Target, an ABM domain-containing protein: MSQPYGFILHAKTRPEKAEAFEALFRAYVEPSRREDGCIEYHMLRDHADPTLFIFYEIWQSKAHLDVHSALPHMRAFHEQRMAFLERDFEIRLIDMLSPSSASR

Starting nanobody, numbered sequentially along its chain: EVQLVESGGGLVRAGGSLRLSCAASLRSLEPSSYILGWFRQDPGKEREFVAAINSDGTVKSYPDSVKGRFTISKDNARNAVYLQMNNLKPEDTAVYYCAVIVFGLEVFRLPIYWGQGTQVTVSS

Backbone model:
């Protein structure tokens, strides 16, 4: 029985790239949510810092995340990421302690 | 060395079925270090994701355009990956490529290796 795999990812963009970064990644949200094993997928922005984006993701298992990471749009994002980022991603692994509150 | 050889393409009428095969030589890769997949390409367009499967076959992924019609599978004993395509439509016409995506030392850079491709043509 696989265990959920979750994380909070911080993407600190260069100021001049923040709008382009947002435009690029808004297109990935709905496709990612429709993937098998996607439990949570949220693209967020820090309230006070408009250049700091936050991704909150929970996947049914690490294997589901691995397949997601290998998809073409995710590979393209990963290859381009440093063109937009001030520094590489900061990732904090998390446990899902309560079920999703979202209606499906 | 990674080698991928596709076969099974051809001409089929709309509504028909085809099964693509990929002979995959992956002996230099750790089992948990790769994802196998199928992609397709129309002339002048970028390759489109069609199906993916992890190395032990327990996780599969498909885009909405083929969900319910296409099934990826693998046979580890034969080192083969298959794509069963049912209820084919003219828009499924493309060159189909087998691929392996390797998780390397760089967490966010995943090298991809391609086969030569096999043509699938769906006539109305």
């Amino acid at each position: 029985m696989s265990q959920p795999y979750g994380f909070i990812l911080h993407a600190k963009t260069r100021p001049e790239k923040a709008e382009a970064f947002e435009a690029l990644f808004r297109a990935y949200v709905e496709p990612s949510r429709r993937e098998d094993g996607c439990i949570e997928y949220h693209m967020l922005r820090d309230h006070a810092d408009p250049t700091l984006f936050i991704f909150y993701e929970i996947w049914q298992s690490k294997a589901h995340l691995d397949v997601h990471s290998a998809l073409p749009h995710m590979r393209a994002f990963h290859e381009q990421r440093m063109a937009f980022l001030e520094r590489d991603f900061e990732i904090r692994l998390i446990d899902m302690l309560s079920p999703s509150s979202a209606s499906r | 060395e990674v080698q991928l050889v596709e076969s099974g393409g051809g001409l089929v009428r709309a509504g028909g079925s085809l099964r693509l095969s990929c002979a995959a030589s992956l002996r230099s890769l750790e089992p948990s270090s790769y994802i196998l997949g199928w992609f397709r390409q129309d002339p002048g367009k970028e390759r489109e994701f069609v199906a993916a499967i992890n190395s032990d076959g327990t996780v599969k992924s498909y885009p909405d355009s083929v969900k319910g019609r296409f099934t990826i599978s693998k046979d580890n004993a034969r080192n083969a990956v298959y794509l069963q395509m049912n209820n084919l439509k003219p828009e499924d016409t493309a060159v189909y490529y087998c691929a392996v995506i390797v998780f390397g030392l760089e967490v966010f850079r995943l090298p991809i290796y391609w086969g030569q491709g096999t043509q699938v043509t769906v006539s109305s």

The site was a largely helical surface of the target. Binder I35 in CDR1 and V59 in CDR2 flanked target V67, while framework F39 and F49 covered target P72. From CDR3, F103 met target D66, F108 lay against target H78, R81 and F89, and I101, L110 and I112 gathered around target R75. All structures and effects described here were computed, not measured. Each round mutated the best design so far, called the reference.

## Round 1

With I101V and V107P in CDR3, predicted affinity was far higher than at the start. The smaller valine still covered target A70 and R75, and binder F103 gained contact with target S69. Neither residue at 107 touched the target steadily, so proline may have helped by stiffening the loop. Both mutations were kept.

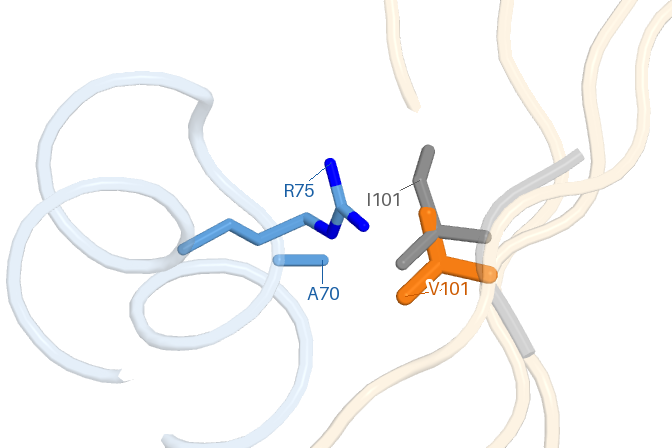
I101V beside target A70 and R75, with the old side chain gray, the new one orange and target residues blue. The close-ups each come from a single predicted structure, whose polar contacts are dashed; the text counts only contacts that most of the models share.

## Round 2

Introducing I35Y in CDR1 with F103R and I112Y in CDR3 brought a steep decline in predicted binding. Binder I35 had rested on target D66, V67 and A70, F103 on target D66, S69 and A70, and I112 on target R75. The variant had no reliable placement, leaving crowding by tyrosine or loss of the ring at 103 as conjectures.

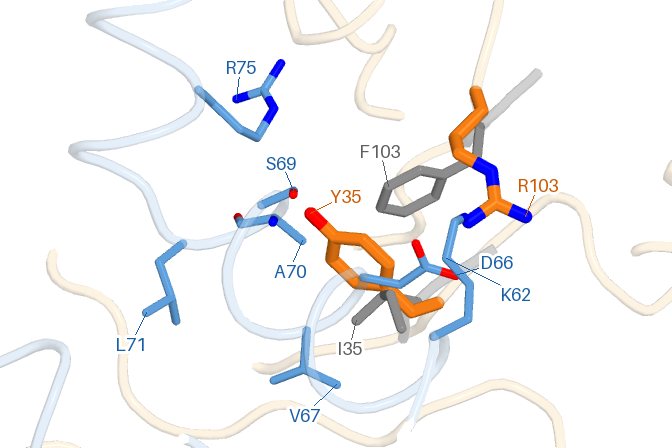
I35Y and F103R laid onto the earlier pose, near target D66, V67, S69 and A70.

## Round 3

What I35V in CDR1 and I112R in CDR3 produced was tighter predicted binding, and both were carried forward. Valine preserved the packing on target D66, V67 and A70. Arginine still lay against target R75 despite their like charges. The benefit may have arisen nearby: binder R109 formed a salt bridge with target E79, P107 a backbone hydrogen bond with target R81, and L110 reached target H78.

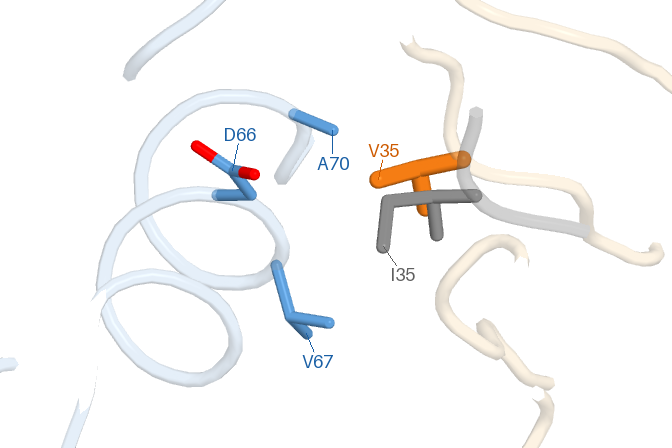
I35V against target D66, V67 and A70.

## Round 4

Here A52I in CDR2 and R112S in CDR3 sharply lowered predicted binding. Binder A52 had only grazed target V67, perhaps with no room for isoleucine, and serine lacked the reach of the arginine that lay along target R75. No dependable structure emerged to test either idea.

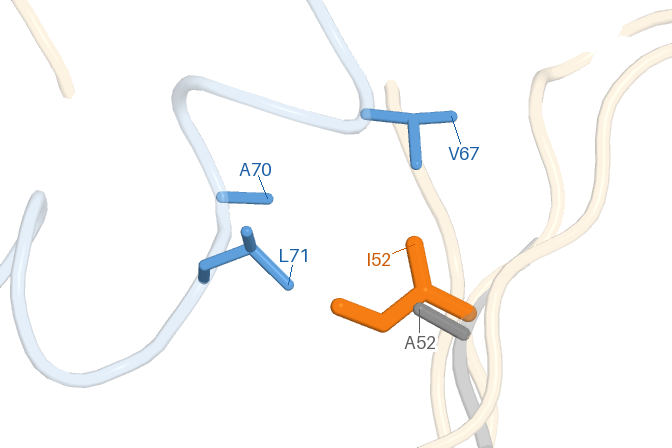
A52I near target V67, A70 and L71.

## Round 5

For the variant with S61V in CDR2 and F103L in CDR3, computed affinity fell far below the reference. Binder S61 had brushed target V67 and L71, and F103 had covered target D66 and S69. Leucine offered no flat face to replace that ring, a possible cost, although the new pose was too uncertain to interpret.

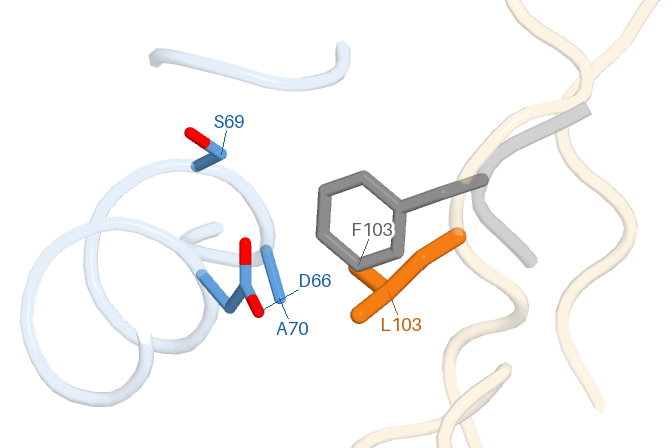
F103L near target D66, S69 and A70.

## Round 6

Introducing N54S in CDR2 and R112Y in CDR3 gave a decline in predicted binding. Serine settled on target A63, which asparagine had only skimmed. Tyrosine kept contact with target R75 and hydrogen-bonded to the backbone of target A70. However, the neighboring CDR3 residues lost their polar links to target E79 and R81, which may have outweighed those gains.

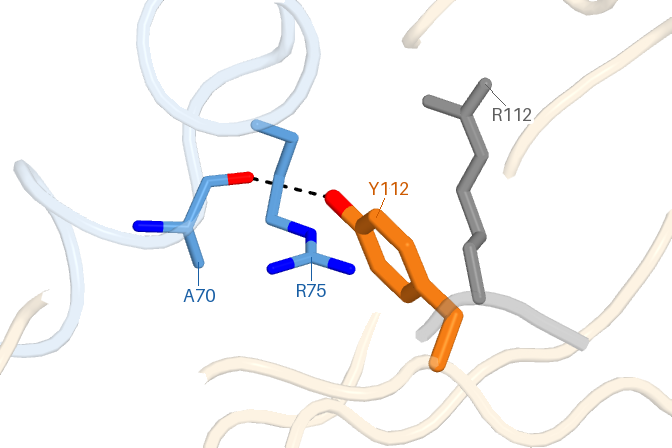
R112Y beside target A70 and R75.

## Round 7

V59F in CDR2, with F103K and P107E in CDR3, produced much weaker predicted binding and no trustworthy pose. Binder V59 had nestled among target A63, H64 and V67, where a ring might not fit. The other mutations replaced the aromatic contact with target D66 and S69 and the proline whose backbone bonded to target R81.

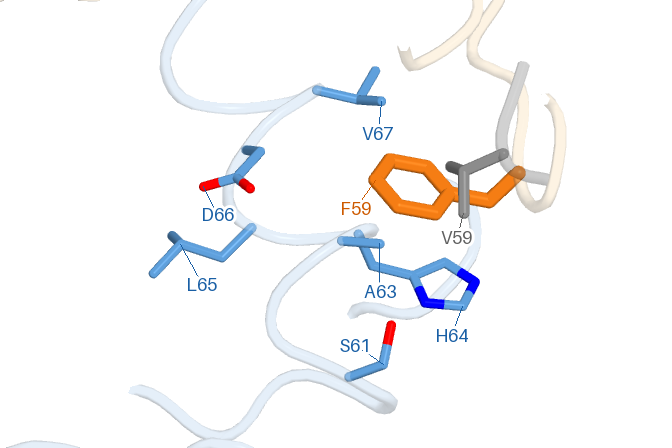
V59F near target A63, H64 and V67.

## Round 8

Here P107M and F108W in CDR3 greatly lowered predicted binding. Tryptophan retained phenylalanine's contacts with target H78, R81, F89 and I91 and extended to target L9. Methionine, though, merely brushed target I91, and the backbone bond to target R81 disappeared, as did the links from binder R109 and L110 to target E79. Broader packing apparently did not compensate.

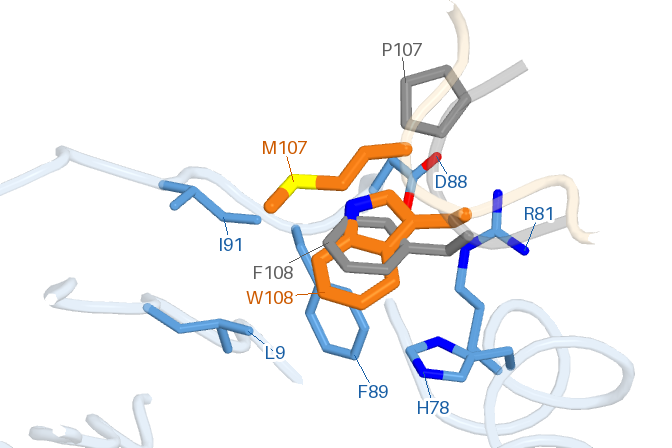
F108W and P107M near target L9, H78, R81, F89 and I91.

## Round 9

With V59T in CDR2 and P107G and F108L in CDR3, modelled affinity was far lower than the reference's. Threonine put a hydroxyl where valine had met target A63, H64 and V67. Glycine removed proline's restraint beside target R81, and leucine replaced the ring against target H78 and F89. The complex was too uncertain to show which mattered.

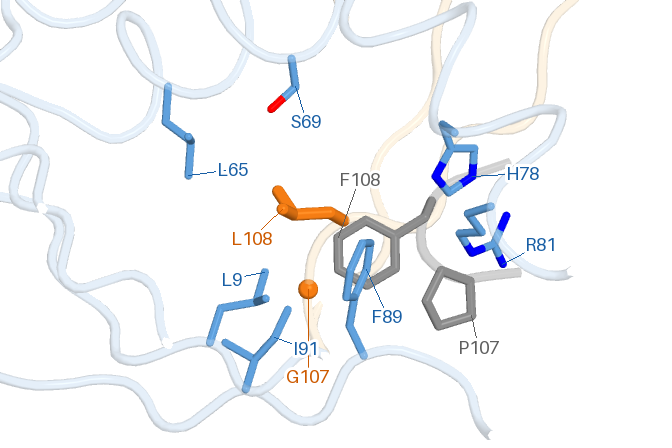
F108L and P107G near target H78, R81, F89 and I91.

## Round 10

Introducing F103L and L110P into CDR3 led to a large predicted loss of binding, with no settled pose. Binder L110 had packed on target S69, R75 and H78, its backbone bonding to target R75 and E79. Proline has no amide hydrogen to donate and could have disrupted that arrangement, while F103L again removed the ring over target D66.

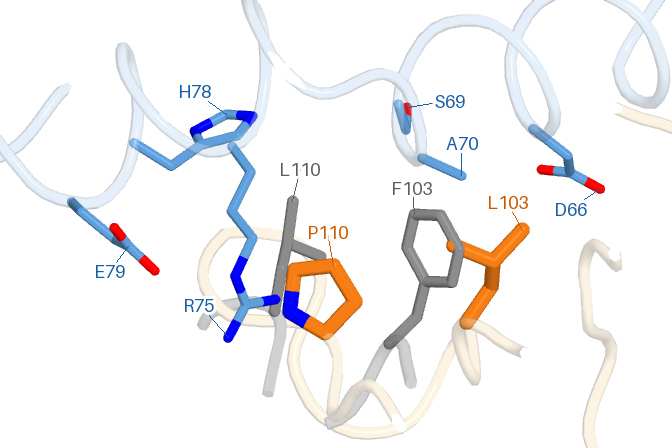
L110P and F103L near target D66, S69, R75, H78 and E79.

## Round 11

What F108Y and L110G in CDR3 produced was far weaker predicted binding. The pose shifted, and residue 108 left target H78, R81 and F89 for a patch including target F7, L9 and M74, hydrogen-bonding to target E57 and H68. Glycine kept a backbone bond to target R75 but none of leucine's packing, and the loop's links to target E79 and R81 vanished. Leucine may have been holding the loop in register.

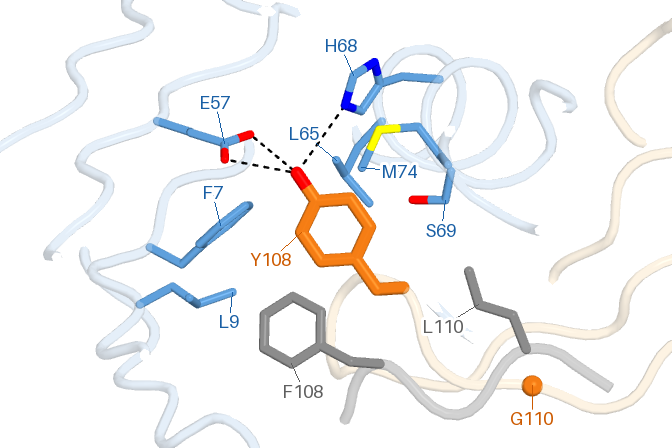
F108Y and L110G, with the old binder laid onto the new pose, near target F7, L9, E57, H68 and M74.

## Round 12

Here N54S in CDR2, with F108Y and P111Y in CDR3, raised predicted binding, and all three entered the reference. With L110 present, Y108 stayed in phenylalanine's patch and added a hydrogen bond to target H78. S54 packed on target A63, while Y111 gave up proline's faint touch on target R75 and E79.

The pose shifted: binder S33 bonded to target K62 and D66, F103 traded target D66 for L65, and binder F39 and V101 lost contact with target P72 and R75, respectively. N54S and F108Y had each appeared in a poorer variant, so their value probably depended on context.

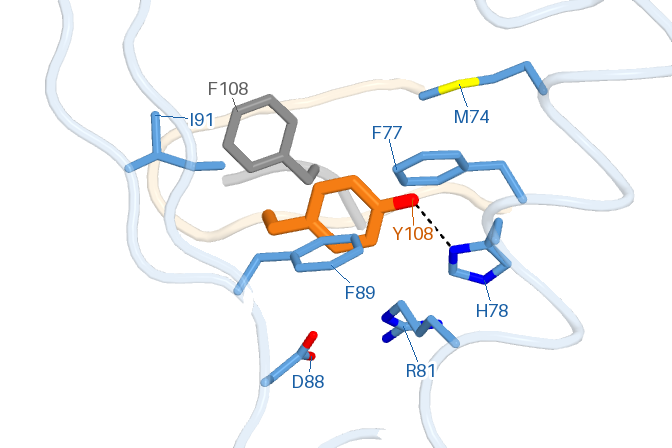
F108Y, with the old binder laid onto the new pose, near target H78, R81, F89 and I91.

## Round 13

The variant carrying V59Q in CDR2 and L105M in CDR3 had far lower predicted affinity and could not be placed reliably. Binder V59 had packed on target A63, H64 and V67, and L105 on the hydrophobic target residues F7, I91 and L93. The longer, more flexible replacements may have fitted these surfaces less snugly.

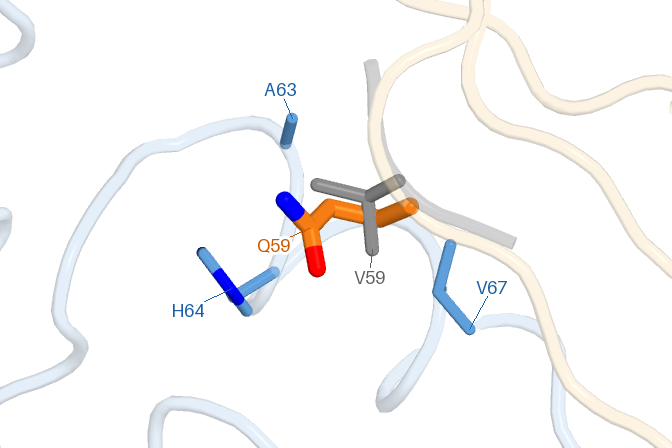
V59Q near target A63, H64 and V67.

## Round 14

Introducing V59I in CDR2 and F103W in CDR3 caused a marked drop in predicted binding. Isoleucine kept valine's partners. Tryptophan covered target D66 and S69, whereas phenylalanine had reached target L65, S69 and M74, and binder S33 lost its bonds to target K62 and D66. Added bulk at either position may have disturbed the fit.

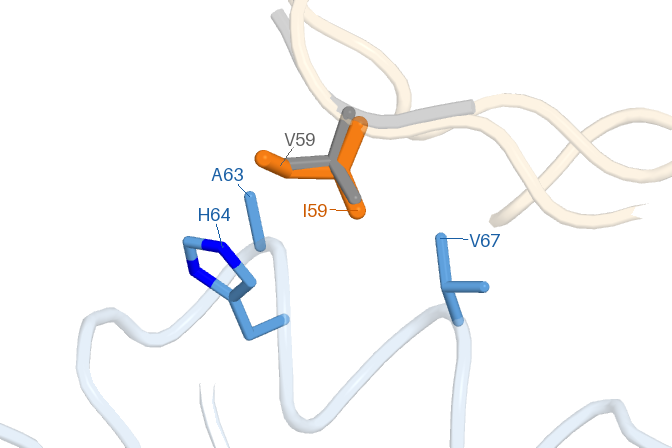
V59I against target A63, H64 and V67.

## Round 15

S33G in CDR1 and V59F in CDR2 produced much weaker predicted binding. Glycine removed the hydroxyl of a serine that had bonded to target K62 and D66, and phenylalanine again brought a ring toward target H64 and V67. Without a credible pose, either remained a possible cause.

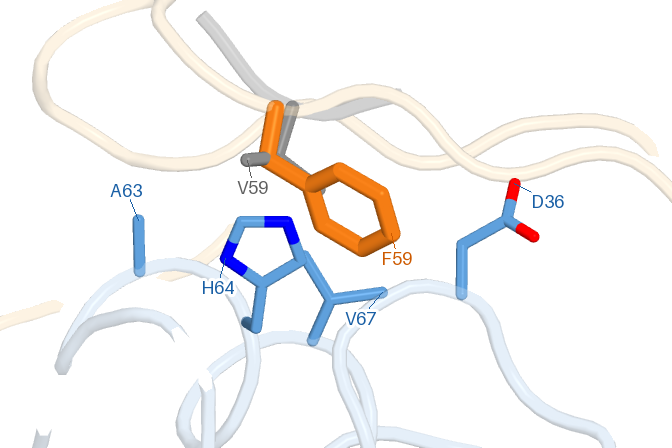
V59F near target D36, A63, H64 and V67.

## Round 16

Here D56L in CDR2 and V101T in CDR3 strongly lowered predicted binding, leaving the placement unresolved. Binder D56 had scarcely reached target A63, so its contacts explained little. V101 had packed on target A70, whose methyl group would be expected to suit valine better than the more polar threonine.

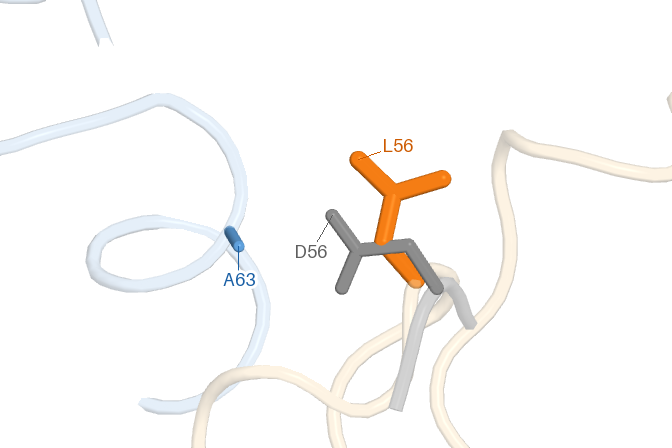
D56L laid onto the earlier pose, near target A63.

## Round 17

With V59G in CDR2 and E106R in CDR3, predicted affinity was higher than the reference's, and both were kept. Glycine only grazed target H64 and V67, and arginine lost glutamate's contact with target L93. The pose shifted again, restoring contacts from binder F39, V101 and F103 to target P72, R75 and D66, respectively. Binder S33 lost its hydrogen bonds, and F103 left target L65. Removing the side chain at 59 may have let the nanobody reseat, although E106R could also have contributed.

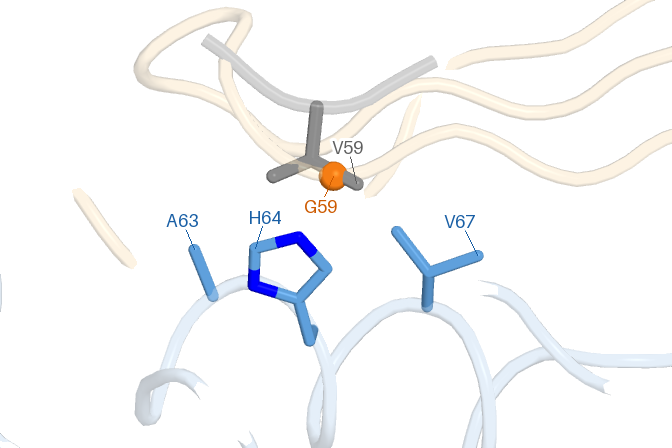
V59G near target A63, H64 and V67.

## What the predictions favored

The best design came from round 17, with a confidently modelled interface and predicted binding far better than at the start.

Its sequence: EVQLVESGGGLVRAGGSLRLSCAASLRSLEPSSYVLGWFRQDPGKEREFVAAISSDGTGKSYPDSVKGRFTISKDNARNAVYLQMNNLKPEDTAVYYCAVVVFGLRPYRLYRYWGQGTQVTVSS

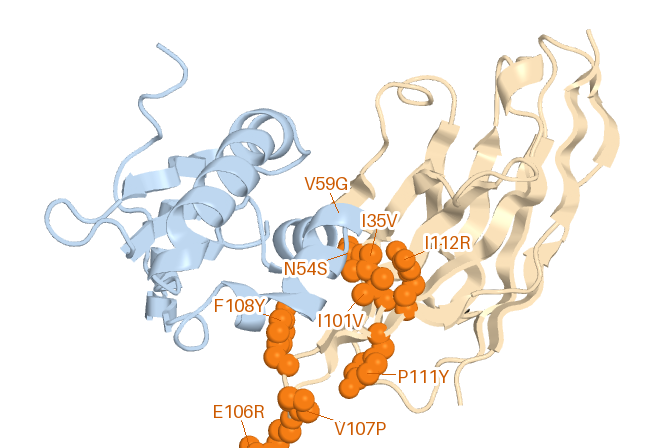
The final complex, with the target pale blue, the binder pale orange and side chains that differ from the start as orange spheres.

The predictions favored compact hydrophobic residues around target A70, supplied by binder V35 and V101, and aromatic cover for target L71 and P72, supplied by the framework phenylalanines. CDR2 did best with small residues: S54 on target A63, and G59 beside a T58 that made a backbone hydrogen bond with target H64.

In CDR3, they favored phenylalanine at 103 over target D66 and A70, proline at 107, and tyrosine or phenylalanine at 108 against target H78. L110 provided both packing and a backbone bond to target R75, and R112 was accommodated there despite its charge.

The predictions disfavored variants with large or polar residues at 59, a bulky ring at 35, tryptophan at 108, or any tested replacement of F103, P107 or L110. Because mutations always came in groups, these preferences described combinations more securely than single residues.